# Substitutions in an antibody Fv against a Bacillaceae amidase

The target was N-acetylmuramoyl-L-alanine amidase from Bacillaceae.

Target sequence: MNYNTIIIEIHYSAASRGYKKGAFQLRGRKPEYVALQFWKQINKELSYRAELEKVIVEGDQDITQLVKELEIEEWNKSMNDNLPF

Starting Fv, numbered sequentially along each chain: VH: DVQLQESGPSLVKPSQTLSLTCSVTGDSVKNRYWSWIRKFPGNRLEYMGYVLSPNLTIYNPSLKSRISITRDTSKNQYYLDLNSVTTEDTATYYCANYTLNYWGQGTLVTVSA VL: DIVLTQSPATLSVTPGNSVSLSCRASQSVEFFLHWYQQKSHESPRLLIKAASTRMSGIPSRFSGSGSGTDFTLSINSVETEDFGMYFCQQSFTAIDTFGGGTKLEIK

Backbone model:
Amino acid sequence: MNYNTIIIEIHYSAASRGYKKGAFQLRGRKPEYVALQFWKQINKELSYRAELEKVIVEGDQDITQLVKELEIEEWNKSMNDNLPF
Amino acid sequence: DVQLQESGPSLVKPSQTLSLTCSVTGDSVKNRYWSWIRKFPGNRLEYMGYVLSPNLTIYNPSLKSRISITRDTSKNQYYLDLNSVTTEDTATYYCANYTLNYWGQGTLVTVSA
Amino acid sequence: DIVLTQSPATLSVTPGNSVSLSCRASQSVEFFLHWYQQKSHESPRLLIKAASTRMSGIPSRFSGSGSGTDFTLSINSVETEDFGMYFCQQSFTAIDTFGGGTKLEIK
Repeated sequence: MNYNTIIIEIHYSAASRGYKKGAFQLRGRKPEYVALQFWKQINKELSYRAELEKVIVEGDQDITQLVKELEIEEWNKSMNDNLPF
Repeated sequence: DVQLQESGPSLVKPSQTLSLTCSVTGDSVKNRYWSWIRKFPGNRLEYMGYVLSPNLTIYNPSLKSRISITRDTSKNQYYLDLNSVTTEDTATYYCANYTLNYWGQGTLVTVSA
Repeated sequence: DIVLTQSPATLSVTPGNSVSLSCRASQSVEFFLHWYQQKSHESPRLLIKAASTRMSGIPSRFSGSGSGTDFTLSINSVETEDFGMYFCQQSFTAIDTFGGGTKLEIK
């Protein structure tokens, strides 16, 4: 497996604004997937609902829309899997 | 509407560098993420790599550091450089966006002595 | 590398009949599987993203299903404009891979 490390910043809002920054190995996955896992970890640690505001990789590239679109697609697939019938 | 157009030589000699340009209209090249794909004789498609930023490029390992994908926001273009080509690099080359829903028309590049 | 195996390699059909095209992945790609049409002398055209999401402007006779390793593109009541090559593509891994294609041709 070829491992590339990237720096991800996530900005979010809840009761107040917050942000987290970390270094991640891609482990053969796409940057927006790794960022979404980071966002899920942040949400898991929060005790309240939060909104994703911005996702920046390598201090430069805004991938916020890619991450949001991925989150929506996962939601859509989860809802379809859980439908009665 | 986003439109992409490939340009560059149609014939390259073995051992030379294949250099292609993708010209983007209808959006700024910095607002999206860009890829190169090639189609070999016999209809096999290969994803070559993409550039998200000057510091974040991801290349197909099969190209073994022969590949470089770069962009020039002032010209609204991005580029493919493939070094040390052989006849096995003969293919139709496509530029496309990262999610592969906008494609150029493709340009056939033949590698021949 | 994730290998995508498409079957059949060629599918001959009379317009008006329905067909199903198969794409099998060598390991799970979850829902990160996409379908393209490519007609002679044209660029690939994205039909279905994320296994089952039909792209805007794609006729409702096209539908996609499956997840994990087994995926199907269905074309209900094939029309003459549907003949051409069909490819699946996965975006689960950092570097995408494509299937070998299915040629849909008139019987």

All structures and binding effects were predicted from computer models, and none was measured.

## Light Ala94→Gln and Asp96→Glu

Light Ala94→Gln with Asp96→Glu was predicted to reduce affinity compared with the starting sequence. Gln94 kept the backbone hydrogen bond to target Gly28 and added contacts with target Arg29, while the longer Glu96 preserved the salt bridge to target Lys30. However, light Phe92 lost its packing and hydrogen bond with Arg29, which may have outweighed the gains. The starting design remained the parent sequence.

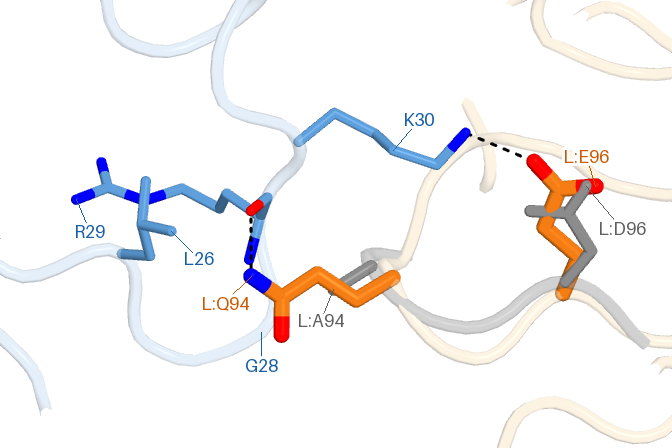
Light Ala94→Gln and Asp96→Glu, with old side chains in gray, new ones in orange, and target Leu26, Gly28, Arg29 and Lys30 in blue. In every panel, a dashed line is a polar contact in that particular model; the description keeps to bonds found in a majority of the models.

## Heavy Thr57→Pro and light Ala94→Ile

The heavy Thr57→Pro, light Ala94→Ile variant was expected to bind better. Ile94 retained alanine's packing against target Gly28 and its backbone hydrogen bonds to target Gly28 and Lys30. Pro57 grazed target Asn4, whereas threonine had made no consistent contact, and heavy Tyr33 lost a hydrogen bond to the backbone of target Asp62. These contacts did not explain the gain. Both substitutions entered the parent sequence.

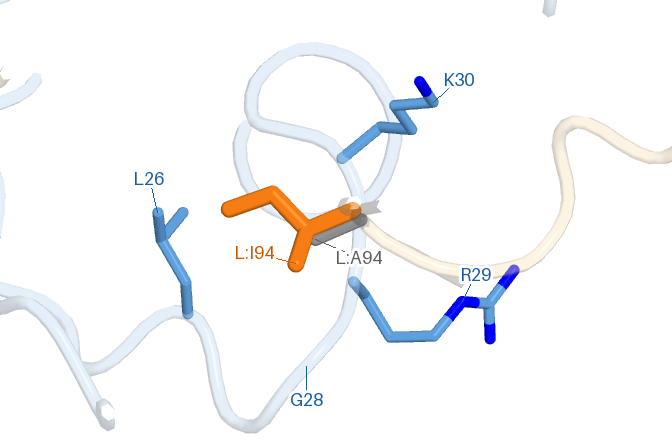
Light Ala94→Ile beside target Leu26, Gly28, Arg29 and Lys30.

## Heavy Leu52→Ile and light Phe92→Tyr

For heavy Leu52→Ile with light Phe92→Tyr, predicted affinity was similar to that of the parent sequence. Ile52 still lay against target Pro31 but lost leucine's contact with target Val57. Tyr92 reproduced phenylalanine's packing and backbone hydrogen bond with target Arg29, suggesting that either aromatic ring suited this site. Neither substitution was kept.

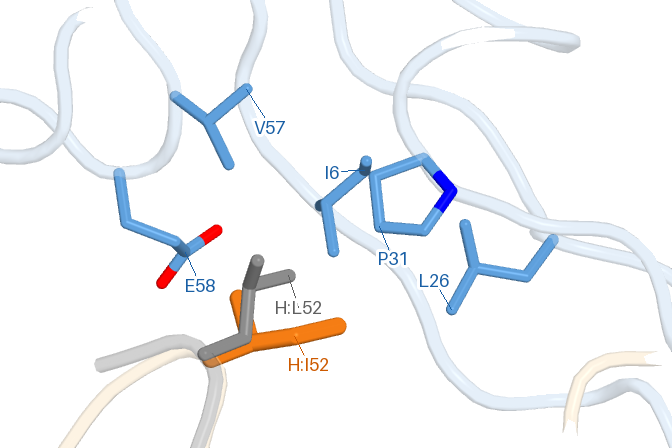
Heavy Leu52→Ile among target Ile6, Leu26, Pro31, Val57 and Glu58.

## Light Phe32→Ser and Asp96→Gly

Light Phe32→Ser with Asp96→Gly was predicted to reduce affinity greatly. In the parent sequence, Phe32 rested against Leu70 on a target helix, and Asp96 paired with Lys30 in a target loop. The substitutions removed the ring and the charge behind those contacts, a plausible cause of the loss, although the variant could not be placed reliably on the target. It was discarded.

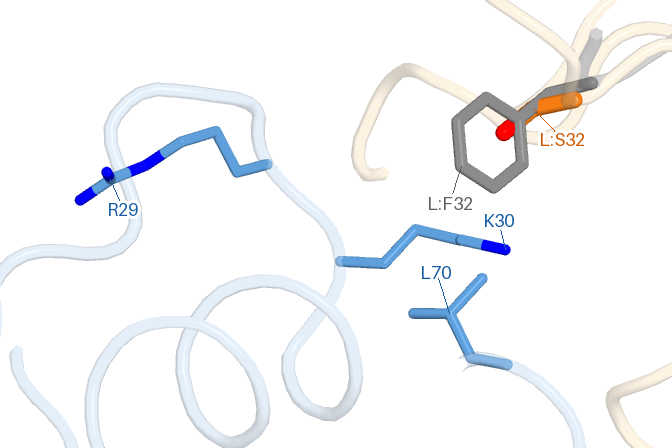
Light Phe32→Ser with target Arg29, Lys30 and Leu70.

## Light Phe32→Tyr, Phe92→Asp and Thr93→Ser

The light Phe32→Tyr, Phe92→Asp, Thr93→Ser variant was expected to bind far worse. Light Tyr32 kept the contact with target Leu70, adding packing against target Tyr33 and a hydrogen bond to target Glu74. Ser93, like threonine, stayed peripheral. Asp92, despite its complementary charge, lost both of phenylalanine's interactions with target Arg29. Removing that ring seemed the likeliest cost, and the parent sequence stood.

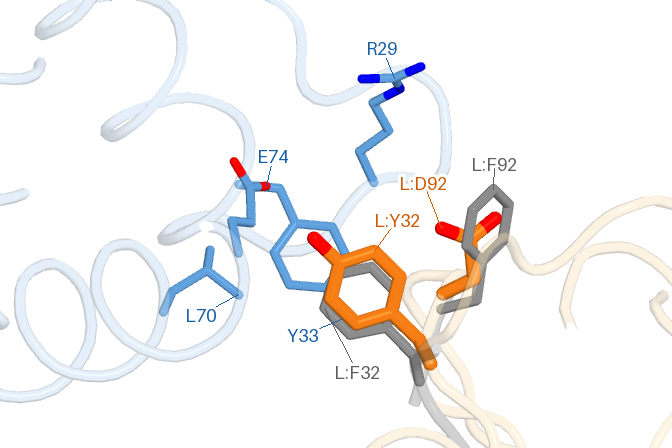
Light Phe32→Tyr and Phe92→Asp near target Arg29, Tyr33, Leu70 and Glu74.

## Light Ala50→Val and Phe92→Val

With light Ala50→Val and Phe92→Val, computed affinity was much lower. Val50 added packing against target Lys77, but nearby light Thr53 lost its hydrogen bonds to target Glu73 and Lys77. Val92 still touched target Arg29, while its backbone hydrogen bond moved to target Lys30. Although hydrogen bonds formed elsewhere, light Glu30 also approached the like-charged target Glu74. Disturbed polar contacts along the helix and the missing ring may both have contributed. Neither valine was retained.

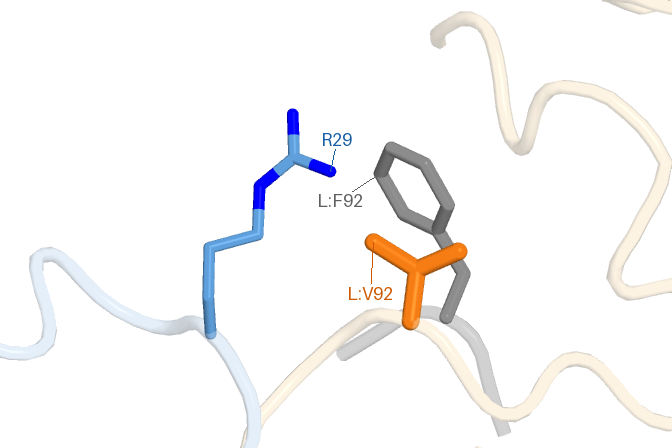
Light Phe92→Val beside target Arg29.

## Heavy Tyr33→Arg and Leu52→Tyr

Heavy Tyr33→Arg with Leu52→Tyr was predicted to weaken binding sharply. Arg33 exchanged packing against target Gln61 and Ile63 for a hydrogen bond to Gln61. Tyr52 also met Gln61, leaving the nonpolar target residues Pro31 and Val57. The binder shifted, and light Ala50 and Thr53 lost their hydrogen bonds to target Lys77. The added charge or bulk may thus have disturbed both chains' contacts. The parent sequence was unchanged.

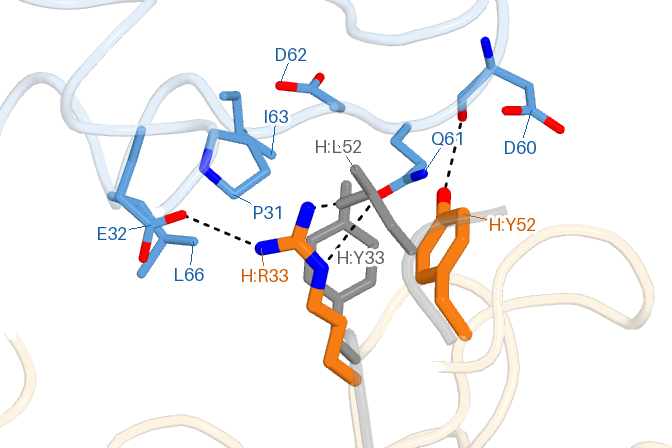
Heavy Tyr33→Arg and Leu52→Tyr with target residues including Pro31, Gln61, Ile63 and Leu66.

## Heavy Tyr33→Leu and Ser53→Met

The heavy Tyr33→Leu, Ser53→Met variant bound better, according to the prediction. Leu33 kept the packing against target Gln61 but no longer reached target Ile63. Where serine had touched only target Glu58, the long, flexible Met53 also lay along target Asp60 and Gln61. Either this broader contact or the fit of the smaller leucine could have helped. Both were carried forward.

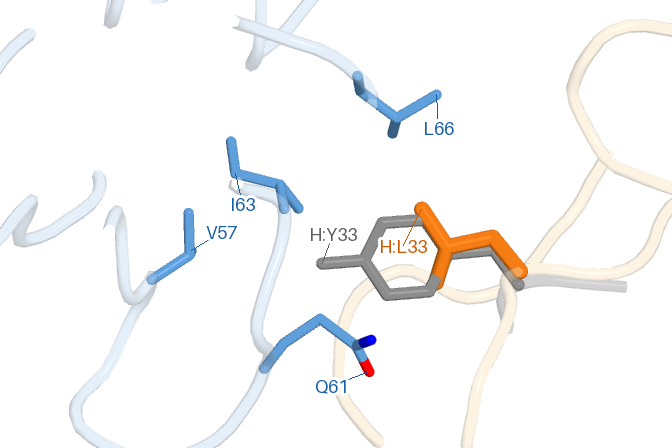
Heavy Tyr33→Leu near target Val57, Gln61, Ile63 and Leu66.

## Light Phe92→Met, Thr93→Leu and Asp96→Ala

For light Phe92→Met, Thr93→Leu and Asp96→Ala, modelled affinity fell far below that of the parent sequence. Met92 gave up the packing and hydrogen bond with target Arg29, Leu93 remained marginal, and uncharged Ala96 could not form the salt bridge to target Lys30. Light Ile94 and heavy Tyr98 gained packing against this target loop, apparently too little to compensate. The design was set aside.

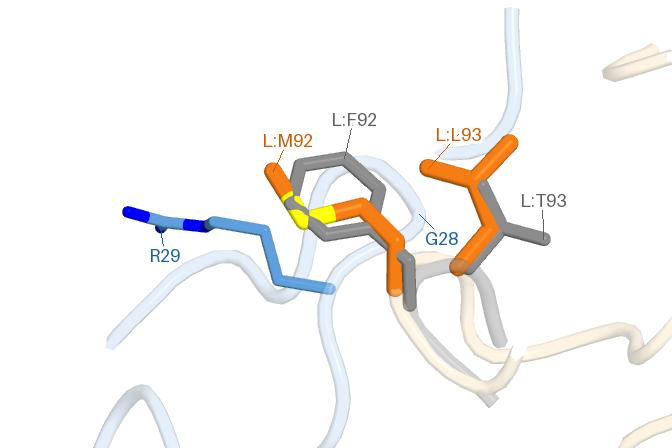
Light Phe92→Met and Thr93→Leu beside target Gly28 and Arg29.

## Light Phe92→Glu and Ile94→Val

Light Phe92→Glu with Ile94→Val was predicted to reduce affinity. Glu92 preserved phenylalanine's contacts with target Arg29 and added a salt bridge, and light Glu30 paired with the same arginine. Val94 kept isoleucine's contacts with target Gly28 and also touched Arg29. The contacts alone did not explain the decline, though exposed salt bridges often barely repay the cost of shedding water. Neither substitution was adopted.

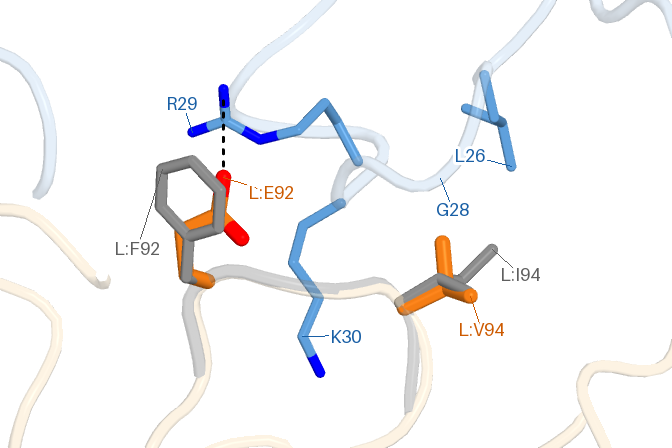
Light Phe92→Glu and Ile94→Val with target Leu26, Gly28, Arg29 and Lys30.

## Light Ser91→Gln, Thr93→Leu and Ile94→Tyr

The light Ser91→Gln, Thr93→Leu, Ile94→Tyr variant was expected to bind about equally well. Gln91, like serine, only brushed target Lys30. Tyr94 maintained the contacts with target Gly28 and added a backbone hydrogen bond to Lys30. Light Phe92 lost its hold on target Arg29, but Leu93 now packed there, perhaps offsetting the loss. The parent sequence was retained.

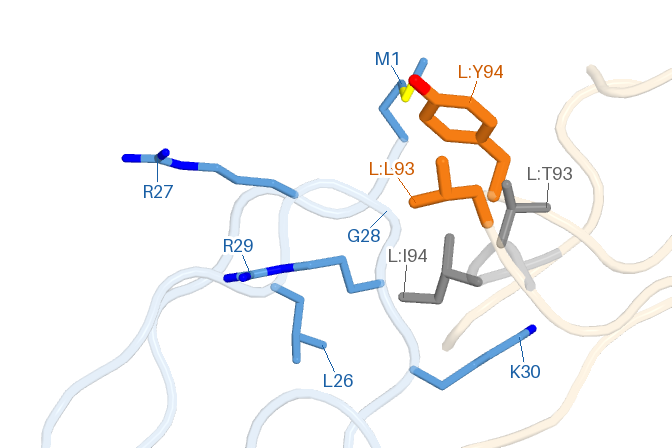
Light Thr93→Leu and Ile94→Tyr near target Met1 and Leu26 through Lys30.

## Heavy Leu33→Ile and Tyr98→Met

With heavy Leu33→Ile and Tyr98→Met, predicted affinity was far lower. Tyr98 had packed against target Glu32 and Leu66 and hydrogen-bonded to Glu32, and methionine offered neither its ring nor its hydroxyl. Isoleucine branched closer to the backbone than the leucine that had met target Gln61. No dependable binding geometry emerged, so the cause remained uncertain. Both substitutions were dropped.

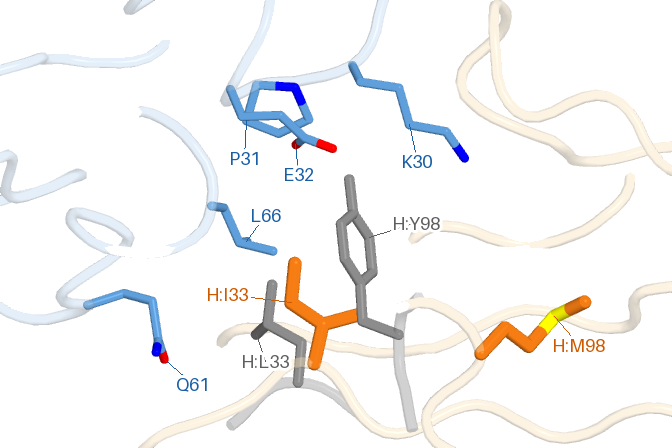
Heavy Leu33→Ile and Tyr98→Met, overlaid on the pose of the parent sequence, with target Lys30, Pro31, Glu32, Gln61 and Leu66.

## Heavy Tyr50→Trp and Met53→Ser, light Thr93→Asp

Heavy Tyr50→Trp and Met53→Ser with light Thr93→Asp were predicted to enhance affinity. Tyrosine had only skimmed target Pro31, whereas the larger Trp50 packed against it, a commonly favorable pairing of an aromatic ring with proline. Heavy Leu52 gained contact with target Ile6, and heavy Tyr98 with target Lys30. Ser53 kept only target Glu58 among methionine's partners, and Asp93 stayed peripheral. Closer packing around Pro31 was a plausible explanation, though tryptophan was never tested alone. All three entered the parent sequence.

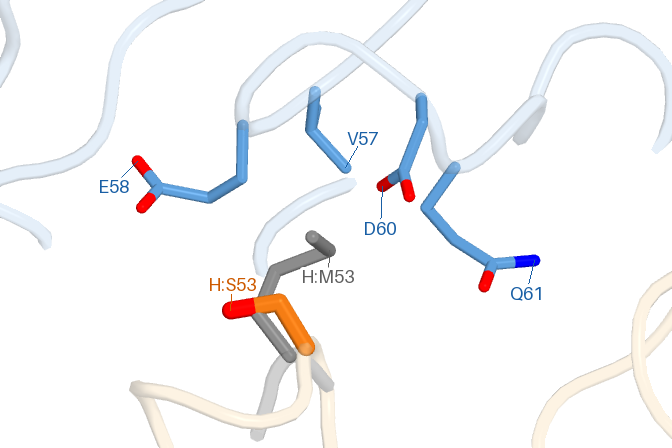
Heavy Met53→Ser beside target Val57, Glu58, Asp60 and Gln61.

## Heavy Leu52→Ile and light Asp93→Thr

The heavy Leu52→Ile, light Asp93→Thr variant was expected to bind about as well as the parent sequence. Ile52 kept contact with target Ile6 but lost target Pro31 and Val57. In possible compensation, heavy Leu56 reached Ile6 and heavy Arg71 formed a salt bridge with target Asp60. Thr93 made the same glancing contacts as aspartate, suggesting that charge mattered little there. The substitutions were not kept.

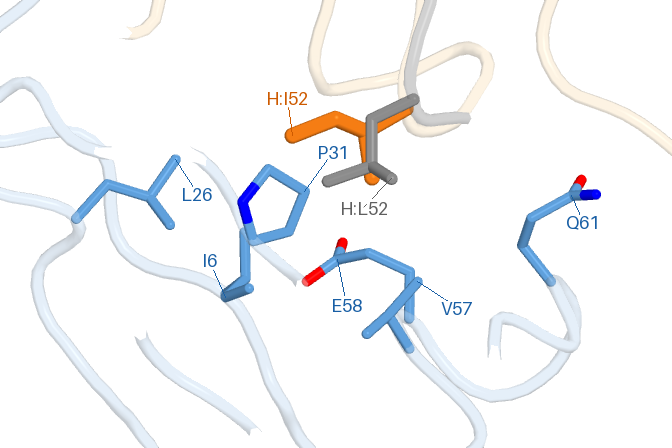
Heavy Leu52→Ile among target Ile6, Leu26, Pro31, Val57, Glu58 and Gln61.

## Heavy Arg32→Val, light Phe92→Gly and Asp93→Asn

For heavy Arg32→Val with light Phe92→Gly and Asp93→Asn, computed affinity was lower. Val32 lost arginine's faint contact with target Gln61, and Asn93 remained at the margin. Gly92 made neither of phenylalanine's contacts with target Arg29, and heavy Tyr98 no longer packed against target Lys30. The missing ring was again a likely contributor, and the parent sequence stood.

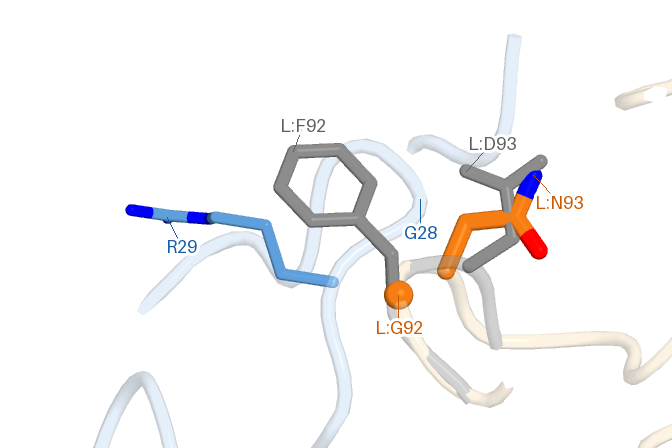
Light Phe92→Gly and Asp93→Asn beside target Gly28 and Arg29.

## Heavy Tyr33→Leu, Tyr50→Trp and Thr57→Pro, light Thr93→Asp and Ala94→Ile

The best design carried these five substitutions, heavy position 53 having returned to serine. Its interface was modelled with confidence, and it was predicted to bind far better than the starting Fv.

Final sequence: VH: DVQLQESGPSLVKPSQTLSLTCSVTGDSVKNRLWSWIRKFPGNRLEYMGWVLSPNLPIYNPSLKSRISITRDTSKNQYYLDLNSVTTEDTATYYCANYTLNYWGQGTLVTVSA VL: DIVLTQSPATLSVTPGNSVSLSCRASQSVEFFLHWYQQKSHESPRLLIKAASTRMSGIPSRFSGSGSGTDFTLSINSVETEDFGMYFCQQSFDIIDTFGGGTKLEIK

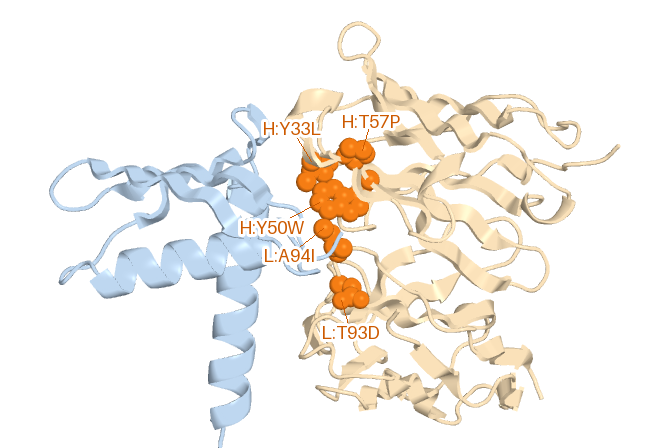
The final complex, with the target pale blue, the binder pale orange and side chains that differ from the start as orange spheres.

At the target's Gly28–Lys30 loop, the predictions favored an aromatic ring at light 92 against Arg29, an acid at light 96 paired with Lys30, and a backbone hydrogen bond from light 94 to Gly28, with isoleucine retained there. Around target Ile6, Pro31 and Val57, they favored nonpolar packing from heavy Trp50 and an aliphatic residue at heavy 52. Heavy Leu33 met target Gln61, and heavy Tyr98 spanned target Lys30, Glu32 and Leu66. Along the target helix from Leu70 to Lys77, light Phe31 and Phe32 supplied aromatic packing, while light Lys49, Thr53 and the backbone of the small Ala50 made polar contacts.

The predictions disfavored designs that made light 92 nonaromatic, even when a salt bridge resulted, removed the charge at light 96, deleted the ring at light 32 or heavy 98, or combined heavy Arg33 with Tyr52. Because substitutions always came in groups, each positional preference remained an inference.